Q: What surface of the target does the binder cover?

A: The target is an acyl dehydratase from Actinomycetes, and the modelled site is a patch of β-strands with their neighbouring loops. The binder is a helical minibinder of 93 residues. All structures and binding outcomes here are computed predictions, not measurements.

Q: These are the starting sequences.

Target: MEPLYFEDYQDGQWIETPRRTVTDYEISAFVTLCGFLTPTFTDLEYVSRPEHYSGRIAPGMLTLSLAEGLILAAGVTRGTGLALMELTPAWKAPVYAGDTIYTEINFVSKRLTSKGDRGVVKTNNVVRNTKGDIVATYSSTRMIKSRTFGTSGPEEGGQ

Binder: SFEEEEKAVAEKIKKKLKKLARLAAKPGVDVKKLIRELKKLLKKVLKAKEKFGPKAIWFVFESITRRIIYKAENGKRLTKAELKQALRDIDSQ

Folding the sequences together gives this model.
Amino acid sequence: MEPLYFEDYQDGQWIETPRRTVTDYEISAFVTLCGFLTPTFTDLEYVSRPEHYSGRIAPGMLTLSLAEGLILAAGVTRGTGLALMELTPAWKAPVYAGDTIYTEINFVSKRLTSKGDRGVVKTNNVVRNTKGDIVATYSSTRMIKSRTFGTSGPEEGGQ
Amino acid sequence: SFEEEEKAVAEKIKKKLKKLARLAAKPGVDVKKLIRELKKLLKKVLKAKEKFGPKAIWFVFESITRRIIYKAENGKRLTKAELKQALRDIDSQ
């Protein structure tokens, strides 16, 4: 889809991202990269015990990071996102290797900055598996370009 | 307790939101009354979020409520699929 500028966000708007499968390789890479080296994430025999989980579980932070990656894959903030300012997540269900997820982006509010060439956009994001279950939610606050971004006032003559 | 109060508020909002979502899918409803009731409910959801914290339940209720308001203000009803998903989301909270 075309990227959204500040002006394009509207009340009641929502966007569904592409889907992706969470893979064992991504879990291993994230766990190693970020130092999540604990039996829950590194020991399939431990984590698959009857009272724990049903298999190779993704860290909650990986699920959140993949959800952000899906927003990028949808093209929503491509070239219009200036900064991610705040996130407030909640995790509702485990995500396993082999699960397919997607994100629903729900517009909440926006406010133009005093510079007028960018604004703060708030969204409520719902991460779902392909069964339709909510696995995580998070609010986000982003600085987004206005269509006037990069304009320094009156045109500077034939430049 | 605070947890019991939160649960009671959540159940009350849940019941009302399901009712209004079903109305929003039906033809011939009083659209102005529906919007007024949804806006009242949205205020309650936002107050709950402020009181009990920014939890998934309030974000889900807020998002559904805002979407229905938007569609109603634009002369649109919830589709059967949209209603089914909304009810599933509400019940999962």

Each mutant is compared with the reference, the best design so far. True or false: the binder edit p.Phe59Leu leaves binding about equal to the start?

A: False; predicted binding is far better, and this mutant becomes the reference. The start cannot be placed reliably on the target, whereas Leu59, in binder helix 3, rests against target Asn124, Thr137, Tyr138 and Ser139. Leucine plausibly fits a space too tight for the aromatic ring.

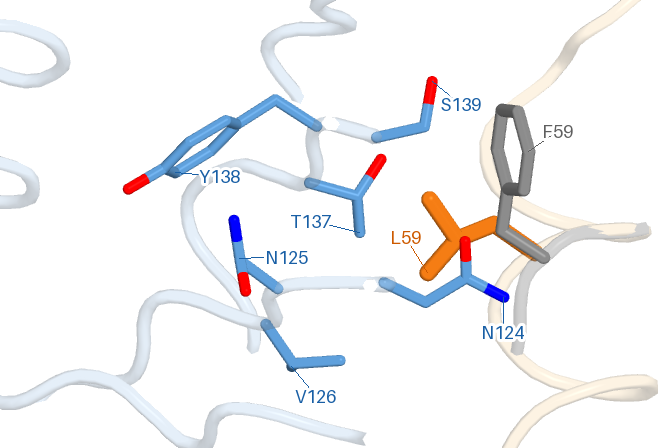
The p.Phe59Leu edit, with the old side chain gray, the new one orange and target residues, including Asn124 and Thr137 to Ser139, blue. These views use one predicted model apiece and draw its polar contacts as dashes; the description keeps to bonds found in a majority of the models.

Q: Would p.Arg67Ser be preferred over the reference?

A: No, it is predicted to bind worse. In helix 3, Arg67 lies against target Trp14, forms a salt bridge with Glu104 and hydrogen-bonds to Asn106. Serine, apparently too short, keeps none of this, and binder Ser63 also loses its packing against Asn106.

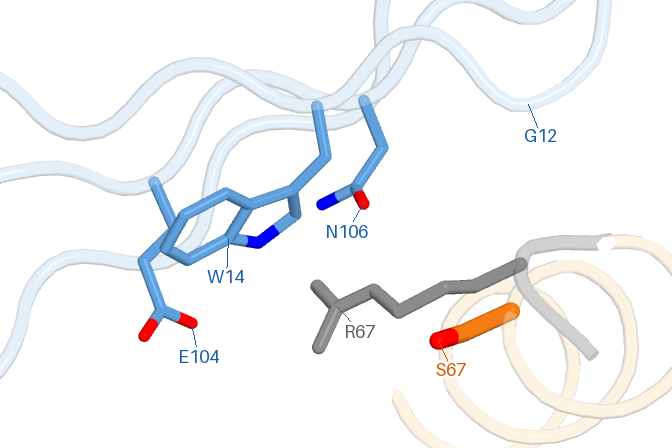
The p.Arg67Ser edit with target Trp14, Glu104 and Asn106.

Q: Is p.Glu62Val worth synthesizing for tighter binding?

A: No, it is expected to bind far worse. Glu62, in helix 3, hydrogen-bonds to target Asn124, which valine only grazes. That polar link seems important, since a new hydrogen bond from binder Arg66 to the backbone of target Val108 does not compensate.

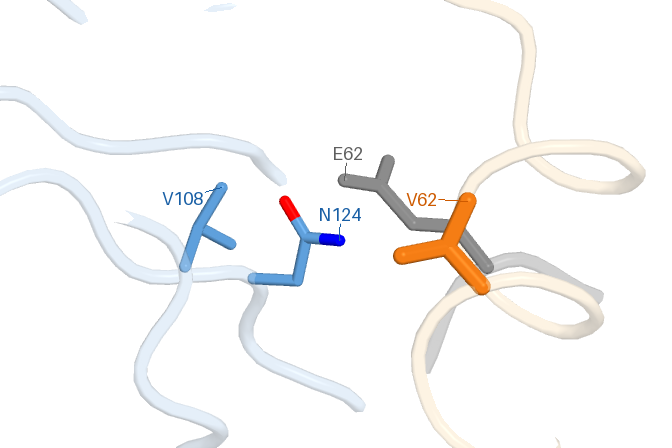
The p.Glu62Val edit with target Val108 and Asn124.

Q: How would p.Arg67Met together with p.Asp89Ala change engagement?

A: Predicted engagement weakens greatly, and the mutant has no reliable placement. The edits remove the charges behind the salt bridges from binder Arg67 to target Glu104 and from Asp89, in helix 4, to target Arg128. Either loss could contribute.

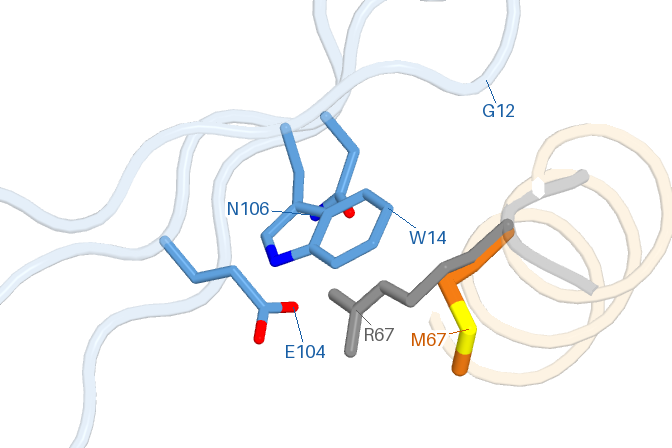
The p.Arg67Met edit, laid onto the earlier design's pose, with target Trp14, Glu104 and Asn106.

Q: Suppose I claim that p.Tyr70Phe with p.Glu73Lys binds about as well as the reference. True or false?

A: False; modelled binding improves, and both helix 3 edits carry forward. Phe70 keeps tyrosine's packing against target Gly12 and Gln13 without the hydrogen bond to Gln13, so the hydroxyl looks dispensable. Binder position 73 has no lasting target contact before or after. The contacts do not explain the gain, and neither edit can be credited alone.

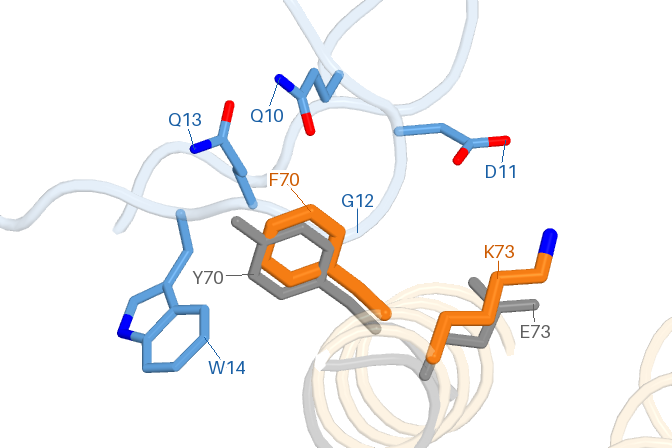
The p.Tyr70Phe and p.Glu73Lys edits with target Gln10 to Trp14.

Q: Is p.Phe70His a better choice than this reference?

A: No, its computed binding is far worse. Histidine still touches target Gly12 and hydrogen-bonds to the backbone of Asp11, but loses Gln13. This patch may favor a nonpolar ring over an added hydrogen bond.

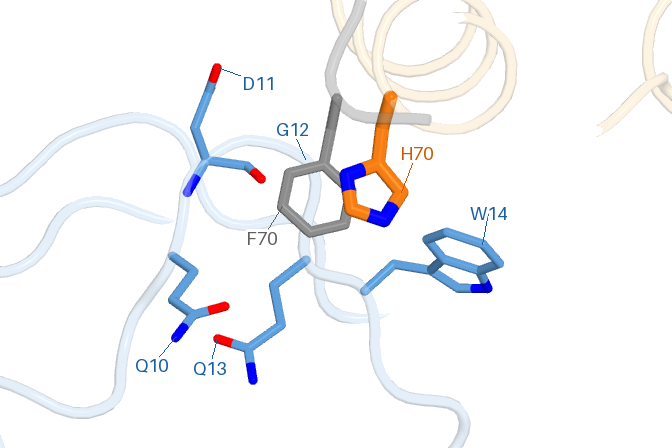
The p.Phe70His edit with target Asp11, Gly12 and Gln13.

Q: If I want tighter binding, should I make p.Arg66Phe?

A: No, the prediction is far worse. In helix 3, Arg66 forms a salt bridge with target Asp11, leans on Val108 and hydrogen-bonds to its backbone. Phenylalanine cannot make those polar links and meets only target Gly12. Binder Phe70 and Lys71 also lose contact with target Gln13 and Trp14, respectively.

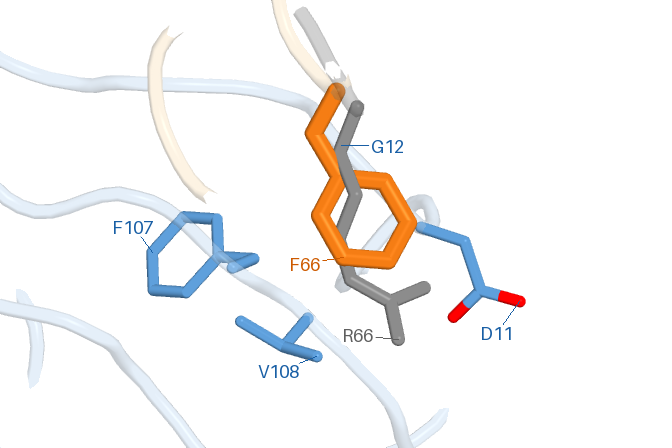
The p.Arg66Phe edit with target Asp11, Gly12 and Val108.

Q: What does p.Ser63Val do to engagement?

A: It strengthens predicted engagement and becomes the reference. This helix 3 position stays against target Asn106 and gives up a hydrogen bond to Asn124; valine may fill the space better. Binder Phe70 trades target Gln13 for Asp11, while binder Arg66 loses its salt bridge and its packing on Val108, so the cause is uncertain.

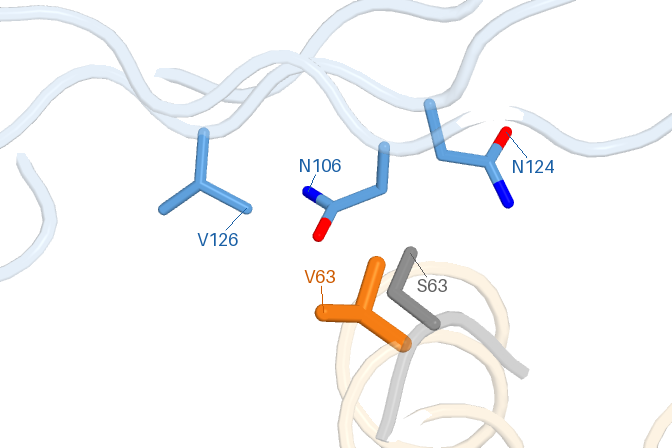
The p.Ser63Val edit with target Asn106, Asn124 and Val126.

Q: True or false: p.Arg88Lys and the reference bind about equally?

A: True, as modelled, so the reference stays. Lysine keeps the positive charge at this helix 4 position, along with the salt bridge to target Asp133 and the hydrogen bond to the backbone of Lys131.

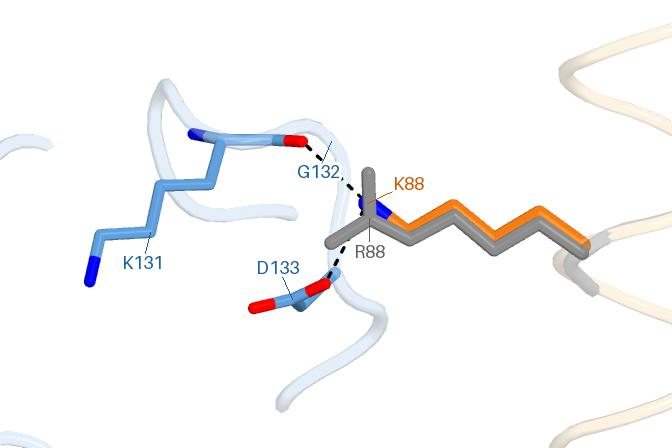
The p.Arg88Lys edit with target Lys131, Gly132 and Asp133.

Q: Would p.Asp89Asn be preferred for engaging the target?

A: No, it is expected to bind worse. Asparagine still sits against target Ile134, but the salt bridge to Arg128 becomes a hydrogen bond, suggesting that the charge matters. Binder Gln85 also loses its contacts with target Arg128 and the Gly132 backbone.

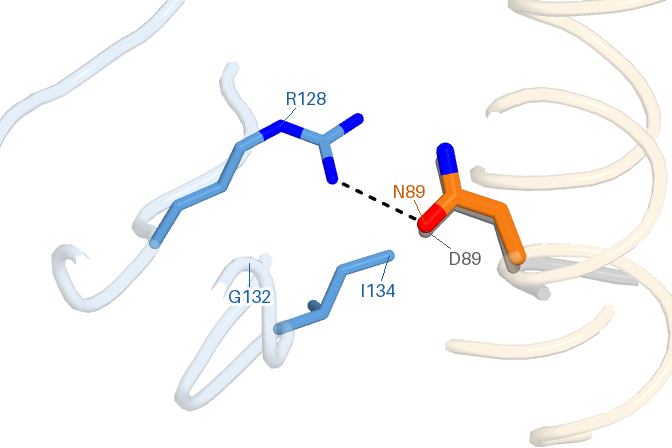
The p.Asp89Asn edit with target Arg128, Gly132 and Ile134.

Q: Does p.Arg88Asn merit synthesis for higher affinity?

A: Probably not; predicted binding is about unchanged, and Arg88 stays. Asparagine loses the links to target Lys131 and Asp133 at no evident cost, so this salt bridge seems to contribute little.

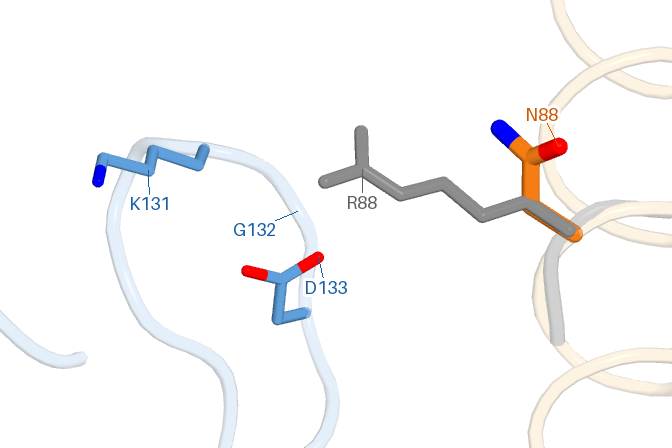
The p.Arg88Asn edit with target Lys131, Gly132 and Asp133.

Q: How does p.Leu59Pro affect engagement?

A: It sharply weakens computed engagement. Where leucine nestles against the strands, proline only brushes target Thr137, and it may distort helix 3. Binder Pro54 and Ala56 lose contact with target Thr88 and Thr137, respectively. A new hydrogen bond from the backbone of binder Ser92 to target Lys92 does not rescue it.

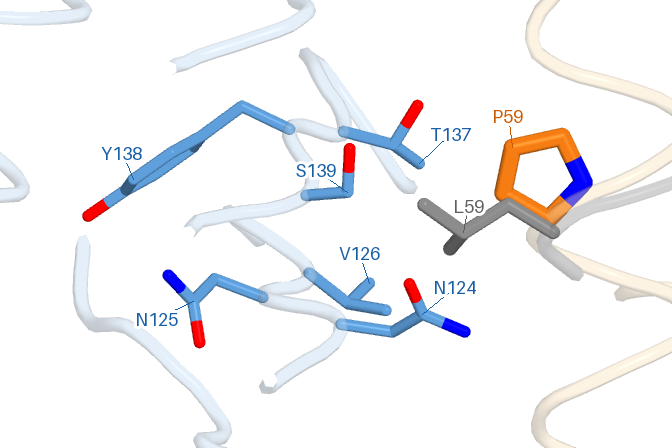
The p.Leu59Pro edit with target Asn124 and Thr137 to Ser139.

Q: My claim is that p.Lys16Arg with p.Ala56Ser roughly matches the reference. Is that true?

A: Yes, predicted binding is about equal, and neither edit is kept. Position 16, in helix 1, has no stable target contact either way. In helix 3, Ser56 still touches target Lys92 and swaps alanine's packing on Thr137 for a hydrogen bond. Either small side chain appears to fit.

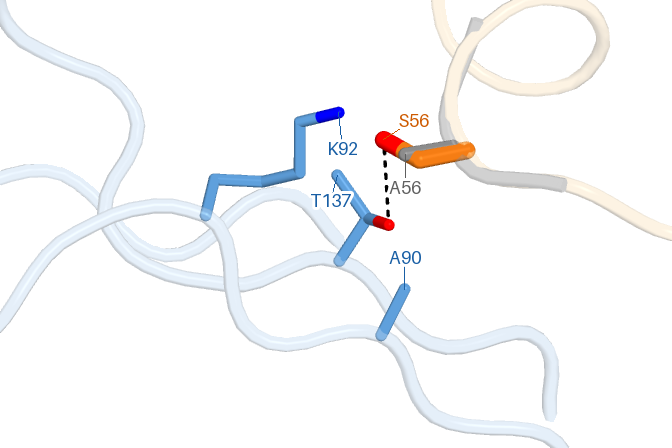
The p.Ala56Ser edit with target Ala90, Lys92 and Thr137.

Q: Should I prefer p.Val31Asn to the reference?

A: No; neither is predicted to bind better, so the reference stands. Neither side chain at this helix 2 position makes steady contact with the target.

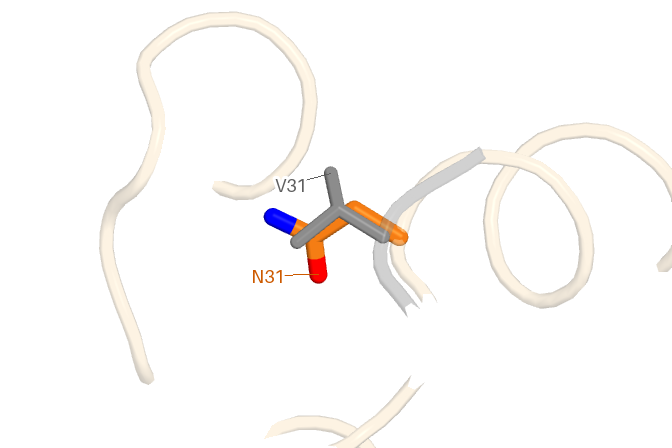
The p.Val31Asn edit, with no target residue near enough to draw.

Q: Is p.Phe70Leu worth making for tighter binding?

A: No, it is expected to bind worse. Leucine keeps the contact with target Gly12 but loses Asp11, perhaps because it covers this loop less well than a flat ring.

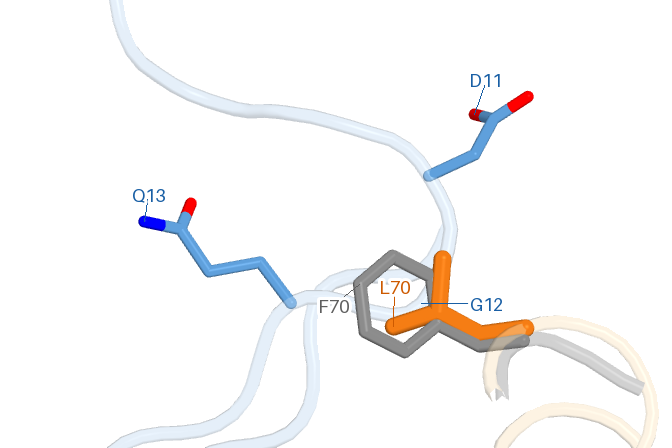
The p.Phe70Leu edit with target Asp11, Gly12 and Gln13.

Q: Which design ranks highest overall?

A: The one carrying p.Phe59Leu, p.Ser63Val, p.Tyr70Phe and p.Glu73Lys. It has a confidently modelled interface and is predicted to bind far better than the start.

Its sequence is: SFEEEEKAVAEKIKKKLKKLARLAAKPGVDVKKLIRELKKLLKKVLKAKEKFGPKAIWLVFEVITRRIIFKAKNGKRLTKAELKQALRDIDSQ

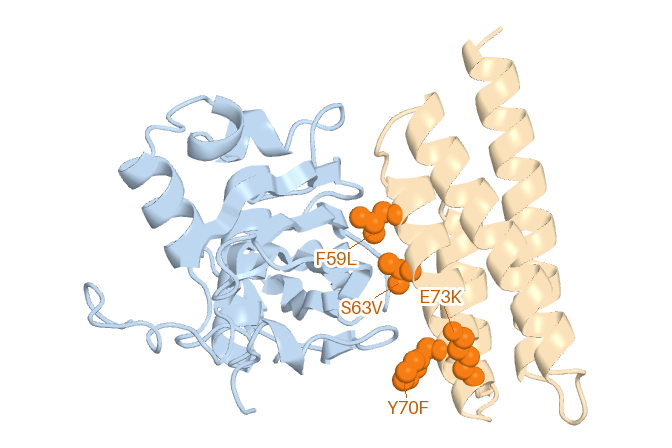
The whole final complex, with the target pale blue, the binder pale orange and side chains that differ from the start as orange spheres.

Q: What does this target want from a binder?

A: The predictions favor helix 3 lying against the strands, with leucine at binder position 59 and valine at 63 for packing, and phenylalanine at 70 over the target's Gly12 loop. They also favor Glu62 facing target Asn124, Arg67 reaching target Trp14, Glu104 and Asn106, and, from helix 4, Asp89 paired with target Arg128.

Binder positions 16, 31, 56 and 88 tolerate the edits tried. The predictions argue against phenylalanine or proline at 59, phenylalanine in place of Arg66, histidine or leucine at 70, and the uncharged replacements tried at 62, 67 and 89.